The binder covers a surface of β-strands and adjoining loops on its target, a PLD phosphodiesterase domain-containing protein from an Omnitrophica bacterium. The design is a helical minibinder of 77 residues. All structures and binding changes described here are computed, and none is measured in the laboratory.

Target sequence, possibly one domain of the protein: MALTKNRLPVGDWLTGAIKPNQVNVGTTPTPLPTTALNHRRSIIVYNNGSNTVYLGDANVTVGNGLPMPPGGSYSFKLDVGVVLYGVVASGTEDVRILEGS

Starting binder: SEEQLRDMIRIMVQNMVKRLEKGKYTKEMVINIIRRQVKHLSEFTGKSPKEILNIYLEEAKDNPTVLNAVKEVLKEQ

The predicted pose of the binder on its target:
Amino acid sequence: MALTKNRLPVGDWLTGAIKPNQVNVGTTPTPLPTTALNHRRSIIVYNNGSNTVYLGDANVTVGNGLPMPPGGSYSFKLDVGVVLYGVVASGTEDVRILEGS
Amino acid sequence: SEEQLRDMIRIMVQNMVKRLEKGKYTKEMVINIIRRQVKHLSEFTGKSPKEILNIYLEEAKDNPTVLNAVKEVLKEQ
């Protein structure tokens, strides 16, 4: 149990999965990833592309998003119900994802 | 799962090599990028920064500039 806390008789422990994913992020807000890992608690996103990807919610724009330049990454503690989005100024960019539960 | 972590690190190292070859990155930029990546991966996996950096050493072994940058970050640990 690398990332947690306290123990109970049944069902209280995280089972701990790592799920990789890849998303081509375009000029409209794109969910990261398209289908979230069940019971996800954390996510890493990595810009494997050539141009900046801007991170935010479903309303993200290149003007308001958190810039993730090429080679950049972010780690977030996000429950499955919180959807992270990316957007780019033009074309598409290759974003790589690890989700942990 | 360990294989998935190694594969992600391989992808990131290969990207750094490409960007160095194209003159898009300097060695100092690569050092800073590795610092940030190791912090994120350590937090995500629960592995120590040194444990993560040992994987980087393996993946960067054929790329002297990246390898040297990994060694610089390792000294900080």

Initially, the binder's first helix lies along target P20, R96, L98, Y46 and the loops containing N48 and P70. Its second helix covers the strands around target I44 and S73. Each variant is built on, and compared with, the best design so far, called the reference.

## Variant 1: M8V/F44M

The M8V/F44M variant is predicted to bind better than the starting design. In the first helix, the shorter V8 keeps target L98 but loses R96. In the second, M44 trades target I18 for I43 while retaining S42, I44, L98, E99 and G100. Flexible methionine may fit this patch better than a rigid ring, but the pose also shifts and neither substitution is isolated. Both are carried forward.

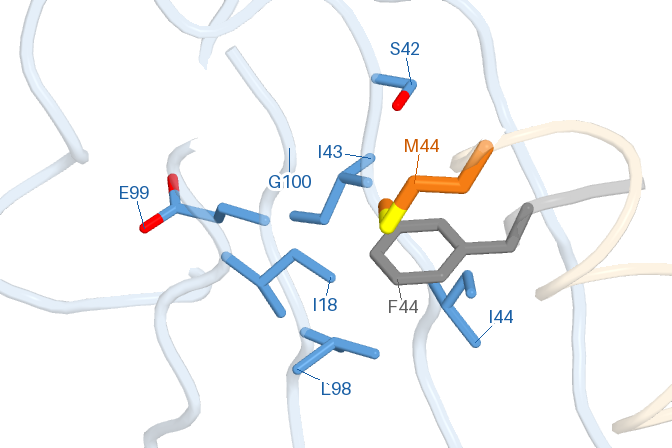
F44M beside target S42, I43, I44 and L98, with the old side chain gray, the new one orange and target residues blue. In every panel, a dashed line is a polar contact in that particular model; only those that persist from model to model count as bonds in the text.

## Variant 2: I33K/M44F

The predicted outcome of I33K/M44F is a large loss of binding, with no reliable placement on the target. In the reference, binder I33 rests against target Y46 and G71. Because the starting design accommodates F44, the charge introduced at position 33 is the likelier cause, although it is not tested alone.

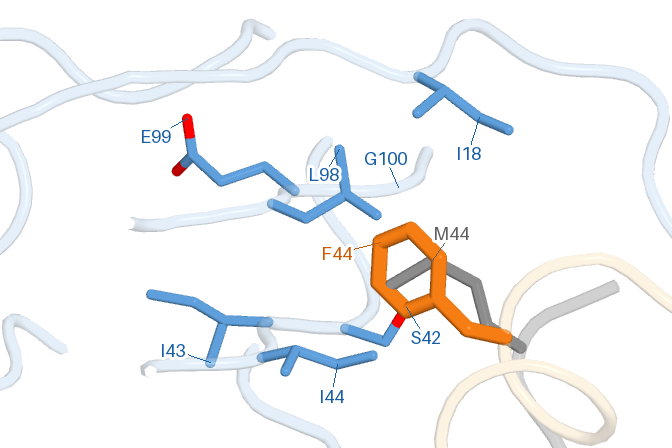
M44F near target I18, I44 and L98.

## Variant 3: H40L/T45W

The H40L/T45W variant appears in the prediction to bind much less strongly than the reference, and its position is uncertain. Both sites lie in the second helix, where H40 hydrogen-bonds to target S73 and T45 touches target W13. Leucine cannot make that bond and tryptophan adds considerable bulk, so either could be responsible.

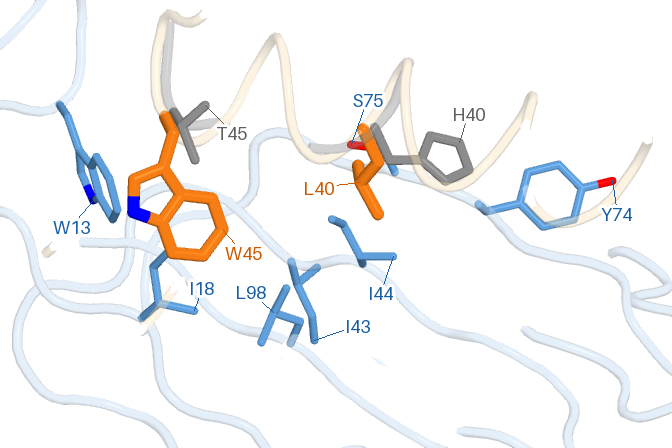
H40L/T45W overlaid on the reference pose, near target W13, I44 and S75.

## Variant 4: H40L

Swapping in H40L alone is expected to leave a much weaker binder, again without a dependable pose. This substitution is therefore sufficient for a large loss, and the effect of T45W remains unknown. Histidine probably suits the site because its flat ring lies against target I44, Y74 and S75 while also bonding to S73.

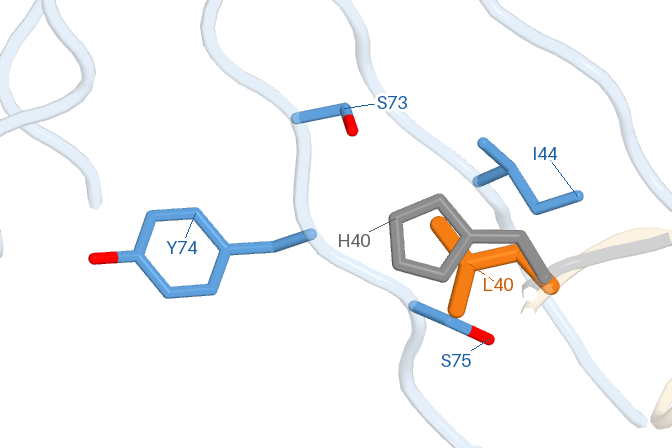
H40L overlaid on the reference pose, beside target I44, S73, Y74 and S75.

## Variant 5: Y25F

For Y25F, the computed change in binding is a decrease. Y25, in the loop between the binder's first two helices, hydrogen-bonds to target Y46 and N48 in the reference. Phenylalanine loses these bonds and sits against target P70 instead. Since only the hydroxyl is removed, that group appears to contribute something ring packing does not replace.

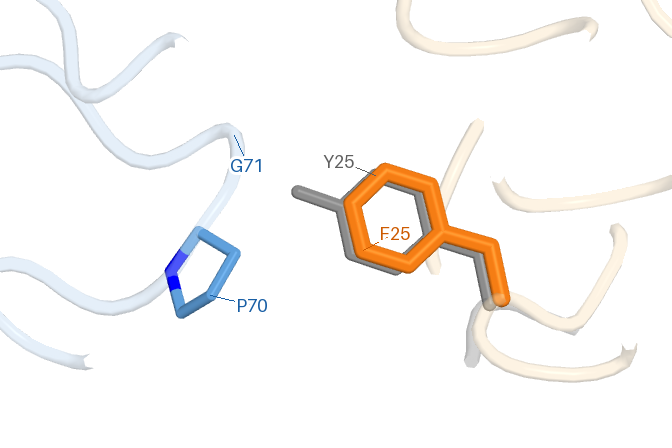
Y25F near target P70 and G71, with the reference overlaid on the variant's pose.

## Variant 6: R19Y

The R19Y variant is predicted to bind far worse, and no convincing complex forms. R19, in the first helix, hydrogen-bonds to the backbone of target G49. Arginine's long, flexible side chain suits an exposed loop carbonyl, which a stiffer tyrosine may be unable to reach.

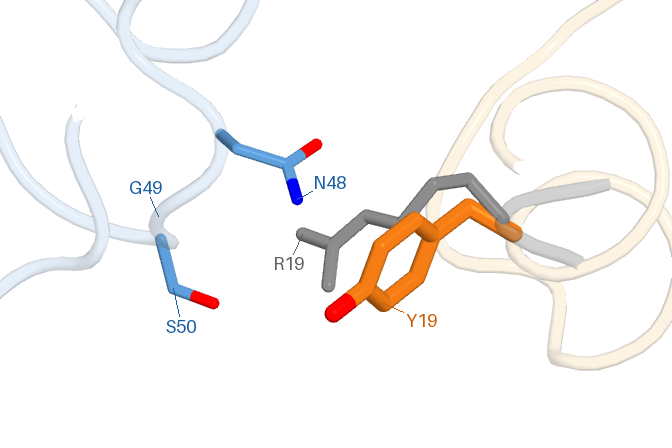
R19Y overlaid on the reference pose, by target N48, G49 and S50.

## Variant 7: Q4M/M44E

The modelled outcome of Q4M/M44E is a large loss of binding, with the pose unresolved. Binder Q4 only grazes target G16, A17 and I18, whereas M44 is packed against target I44, L98 and their neighbours. Glutamate would put a charge on this partly hydrophobic patch, close to target E99, which makes it the more plausible cause.

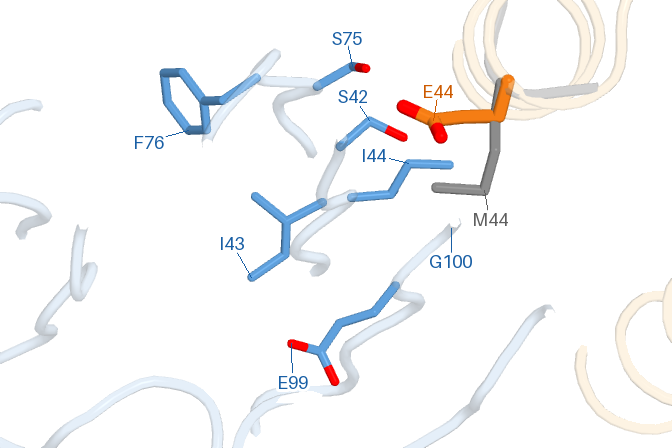
M44E overlaid on the reference pose, near target I44, E99 and G100.

## Variant 8: N15H/K50E

The N15H/K50E variant seems, by prediction, to bind more strongly than the reference. In the first helix, N15 hydrogen-bonds to target N48. H15 instead packs against target Y46 and N48 and hydrogen-bonds to Y46 and to the backbone of N48 and G49. Binder Q4, I11 and M12 also gain packing, while V8 loses its hold on target L98 and Y25 its bond to Y46.

Position 50, in the third helix, has no persistent target contact with either side chain. The contacts thus point to histidine, although an effect of the charge reversal cannot be excluded. Both substitutions enter the reference.

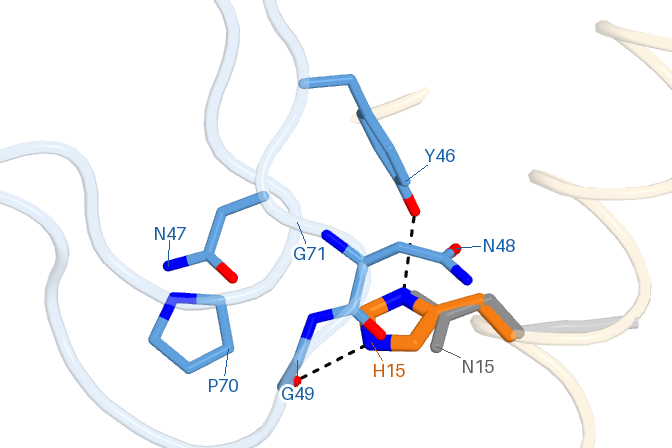
N15H beside target Y46, N48 and G49, with the previous binder overlaid on the variant's pose.

## Variant 9: V8Q/M44I

Introducing V8Q/M44I is expected to leave a far weaker binder, which cannot be placed reliably. Glutamine brings a polar amide near target P20 and L98, which V8 only brushes. Isoleucine keeps binder position 44 hydrophobic, but it is shorter than methionine and branches near the backbone, so it may fit poorly. The two effects are not separated.

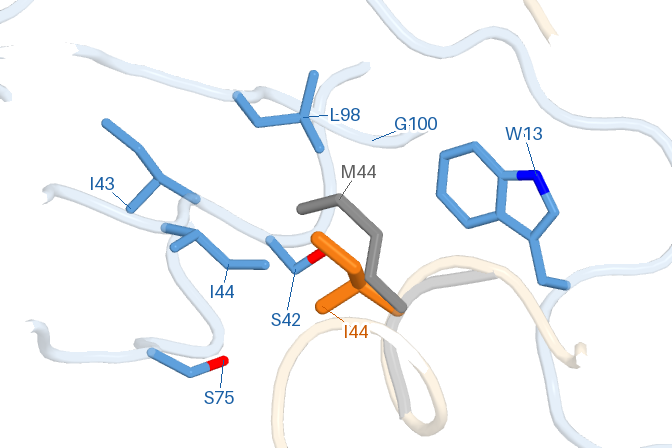
M44I overlaid on the reference pose, near target S42, I44 and L98.

## Variant 10: Y25K/I33L

For Y25K/I33L, the computed change in binding is a large decrease, and the pose is uncertain. In this reference, binder Y25 hydrogen-bonds to the backbone of target P70 and G71, and I33 rests on G71. Lysine removes both ring and hydroxyl, making it the more drastic change, but leucine's different branching could also disturb the fit.

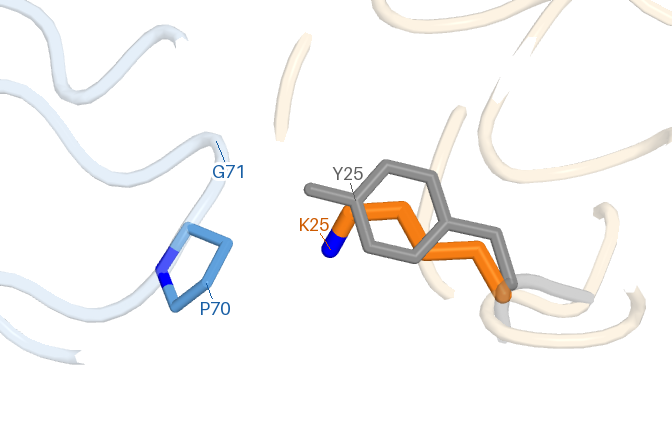
Y25K overlaid on the reference pose, by target P70 and G71.

## Variant 11: V8M

The V8M variant is predicted to bind far better. Valine hardly reaches target P20 and L98, whereas the restored methionine packs against both and against R96. Its longer nonpolar chain apparently spans a gap that valine leaves open. Binder H15 also gains contact with target P70, and Q37 bonds to target S73. In hindsight, F44M probably drove the gain in variant 1, although the background differs. M8 is carried forward.

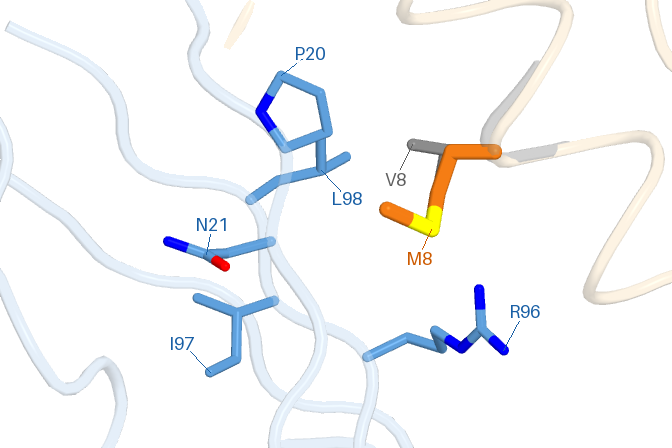
V8M beside target P20, R96 and L98.

## Variant 12: L41S

The predicted outcome of L41S is a large loss of binding, with no well-defined complex. L41, in the second helix, makes only marginal contact with target I44 and L98, so direct contacts do not explain the size of the loss. Leucine may support the helix or its packing within the binder, which a small, polar serine would do poorly.

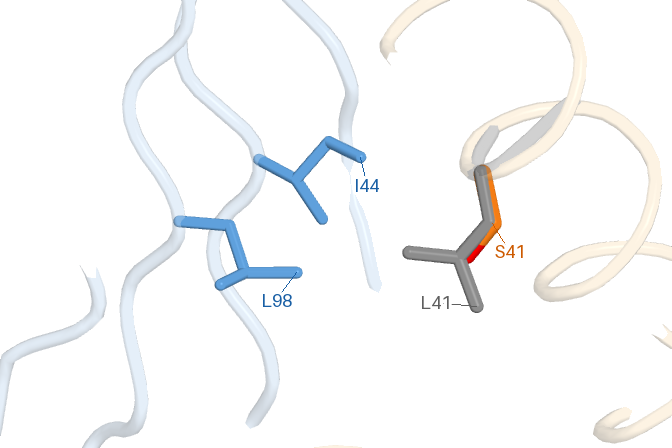
L41S overlaid on the reference pose, near target I44 and L98.

## Variant 13: R36F/T45V

The R36F/T45V variant appears in the model to bind much less strongly than the reference. F36 lies against target S73 and Y74 but gives up arginine's hydrogen bond to the S73 backbone. Binder Q37 and H40 also lose their bonds to S73, and I33 leaves target G71. V45 touches target I18 just as threonine does, so the disrupted polar network is the likelier explanation, though neither change is isolated.

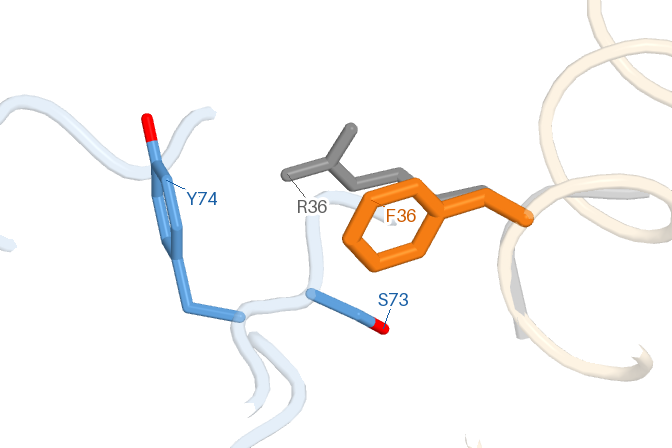
R36F beside target S73 and Y74.

## Variant 14: Q4K/L41M

Swapping in Q4K/L41M is expected to leave a much weaker binder. Q4 packs against target P20, but neither K4 nor M41 holds a consistent target contact. Further away, binder H15 and R19 lose target P70, and R36 loses its bond to the S73 backbone. This suggests a general loosening that cannot be assigned to either substitution.

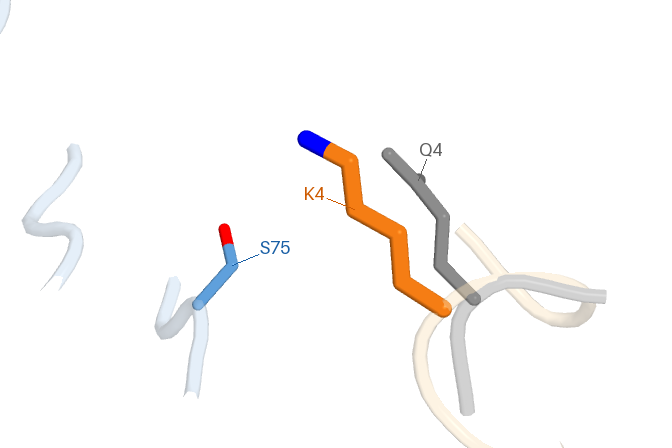
Q4K with target S75, the reference overlaid on the variant's pose.

## Variant 15: I11Q

For I11Q, the computed change in binding is a large decrease, leaving no trustworthy pose. I11, in the first helix, packs against target R96. Arginine has a hydrocarbon stem and a flat face that can accept nonpolar packing, and glutamine probably covers these less well than isoleucine.

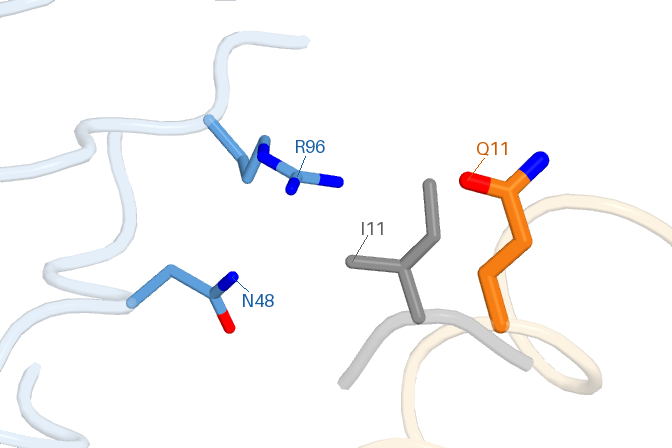
I11Q overlaid on the reference pose, near target N48 and R96.

## Variant 16: I11E

The I11E variant is predicted to bind far worse, also without a settled position. Glutamate could in principle form a salt bridge with target R96, but no benefit emerges. Together with I11Q, this suggests that the site needs hydrophobic packing more than a complementary charge.

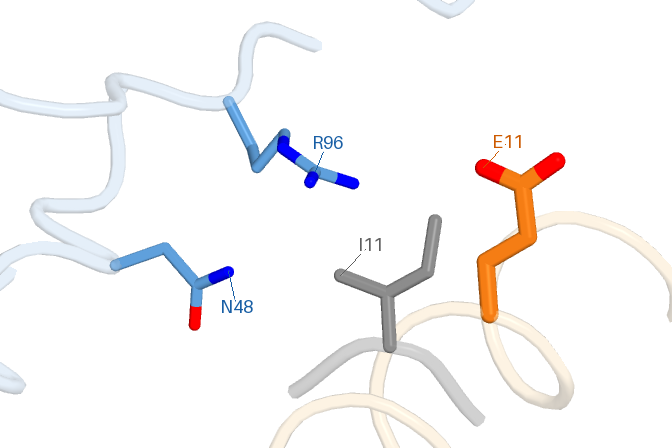
I11E overlaid on the reference pose, near target N48 and R96.

## Variant 17: Q4M

The predicted outcome of Q4M is no real change in binding, and the reference keeps Q4. Both side chains rest on target P20, so their similar length may matter more than their polarity. This tolerance also supports M44E as the cause of the loss in variant 7, albeit in a different background.

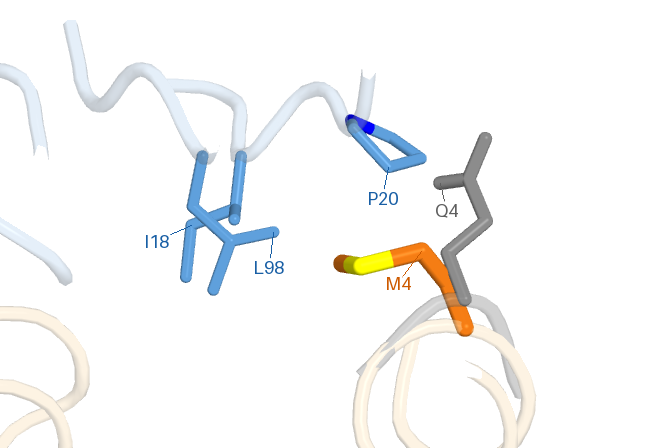
Q4M near target I18, P20 and L98.

## Final design and target preferences

The best design is variant 11, which differs from the start by N15H/F44M/K50E. It is predicted to bind far better than the starting design, and its interface is modelled with confidence.

Final binder: SEEQLRDMIRIMVQHMVKRLEKGKYTKEMVINIIRRQVKHLSEMTGKSPEEILNIYLEEAKDNPTVLNAVKEVLKEQ

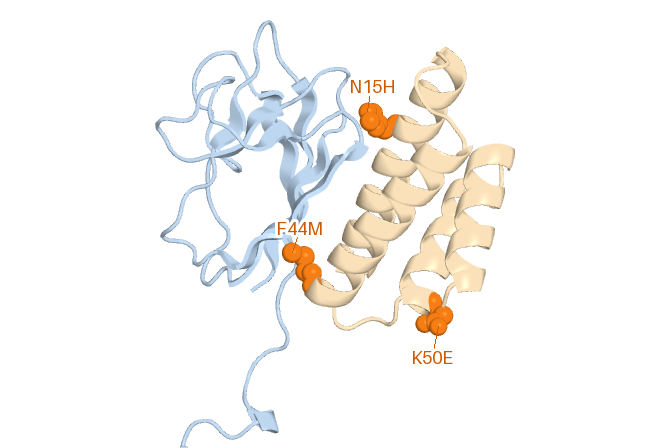
The final complex, with the target pale blue, the binder pale orange and side chains that differ from the start as orange spheres.

The predictions favor nonpolar packing on the target's strands. Binder M8 spans target P20, R96 and L98, I11 covers R96, and M44 lies over the patch around I44 and L98, although the evidence for M44 comes only from paired substitutions. Binder L41 is also favored despite its slight contact.

At the target's loops and around S73, the predictions favor side chains that can hydrogen-bond, often while also packing. Binder H15, R19 and Y25 meet the loops containing target N48 and P70, while H40, R36 and Q37 converge on target S73.

They disfavor shortening binder position 8, making positions 11 or 41 polar, replacing R19 with tyrosine, and removing hydrogen-bonding groups at positions 25 and 40. Paired substitutions also caution against charge at positions 33 and 44 and an aromatic ring at 36. Position 4 accepts glutamine or methionine about equally.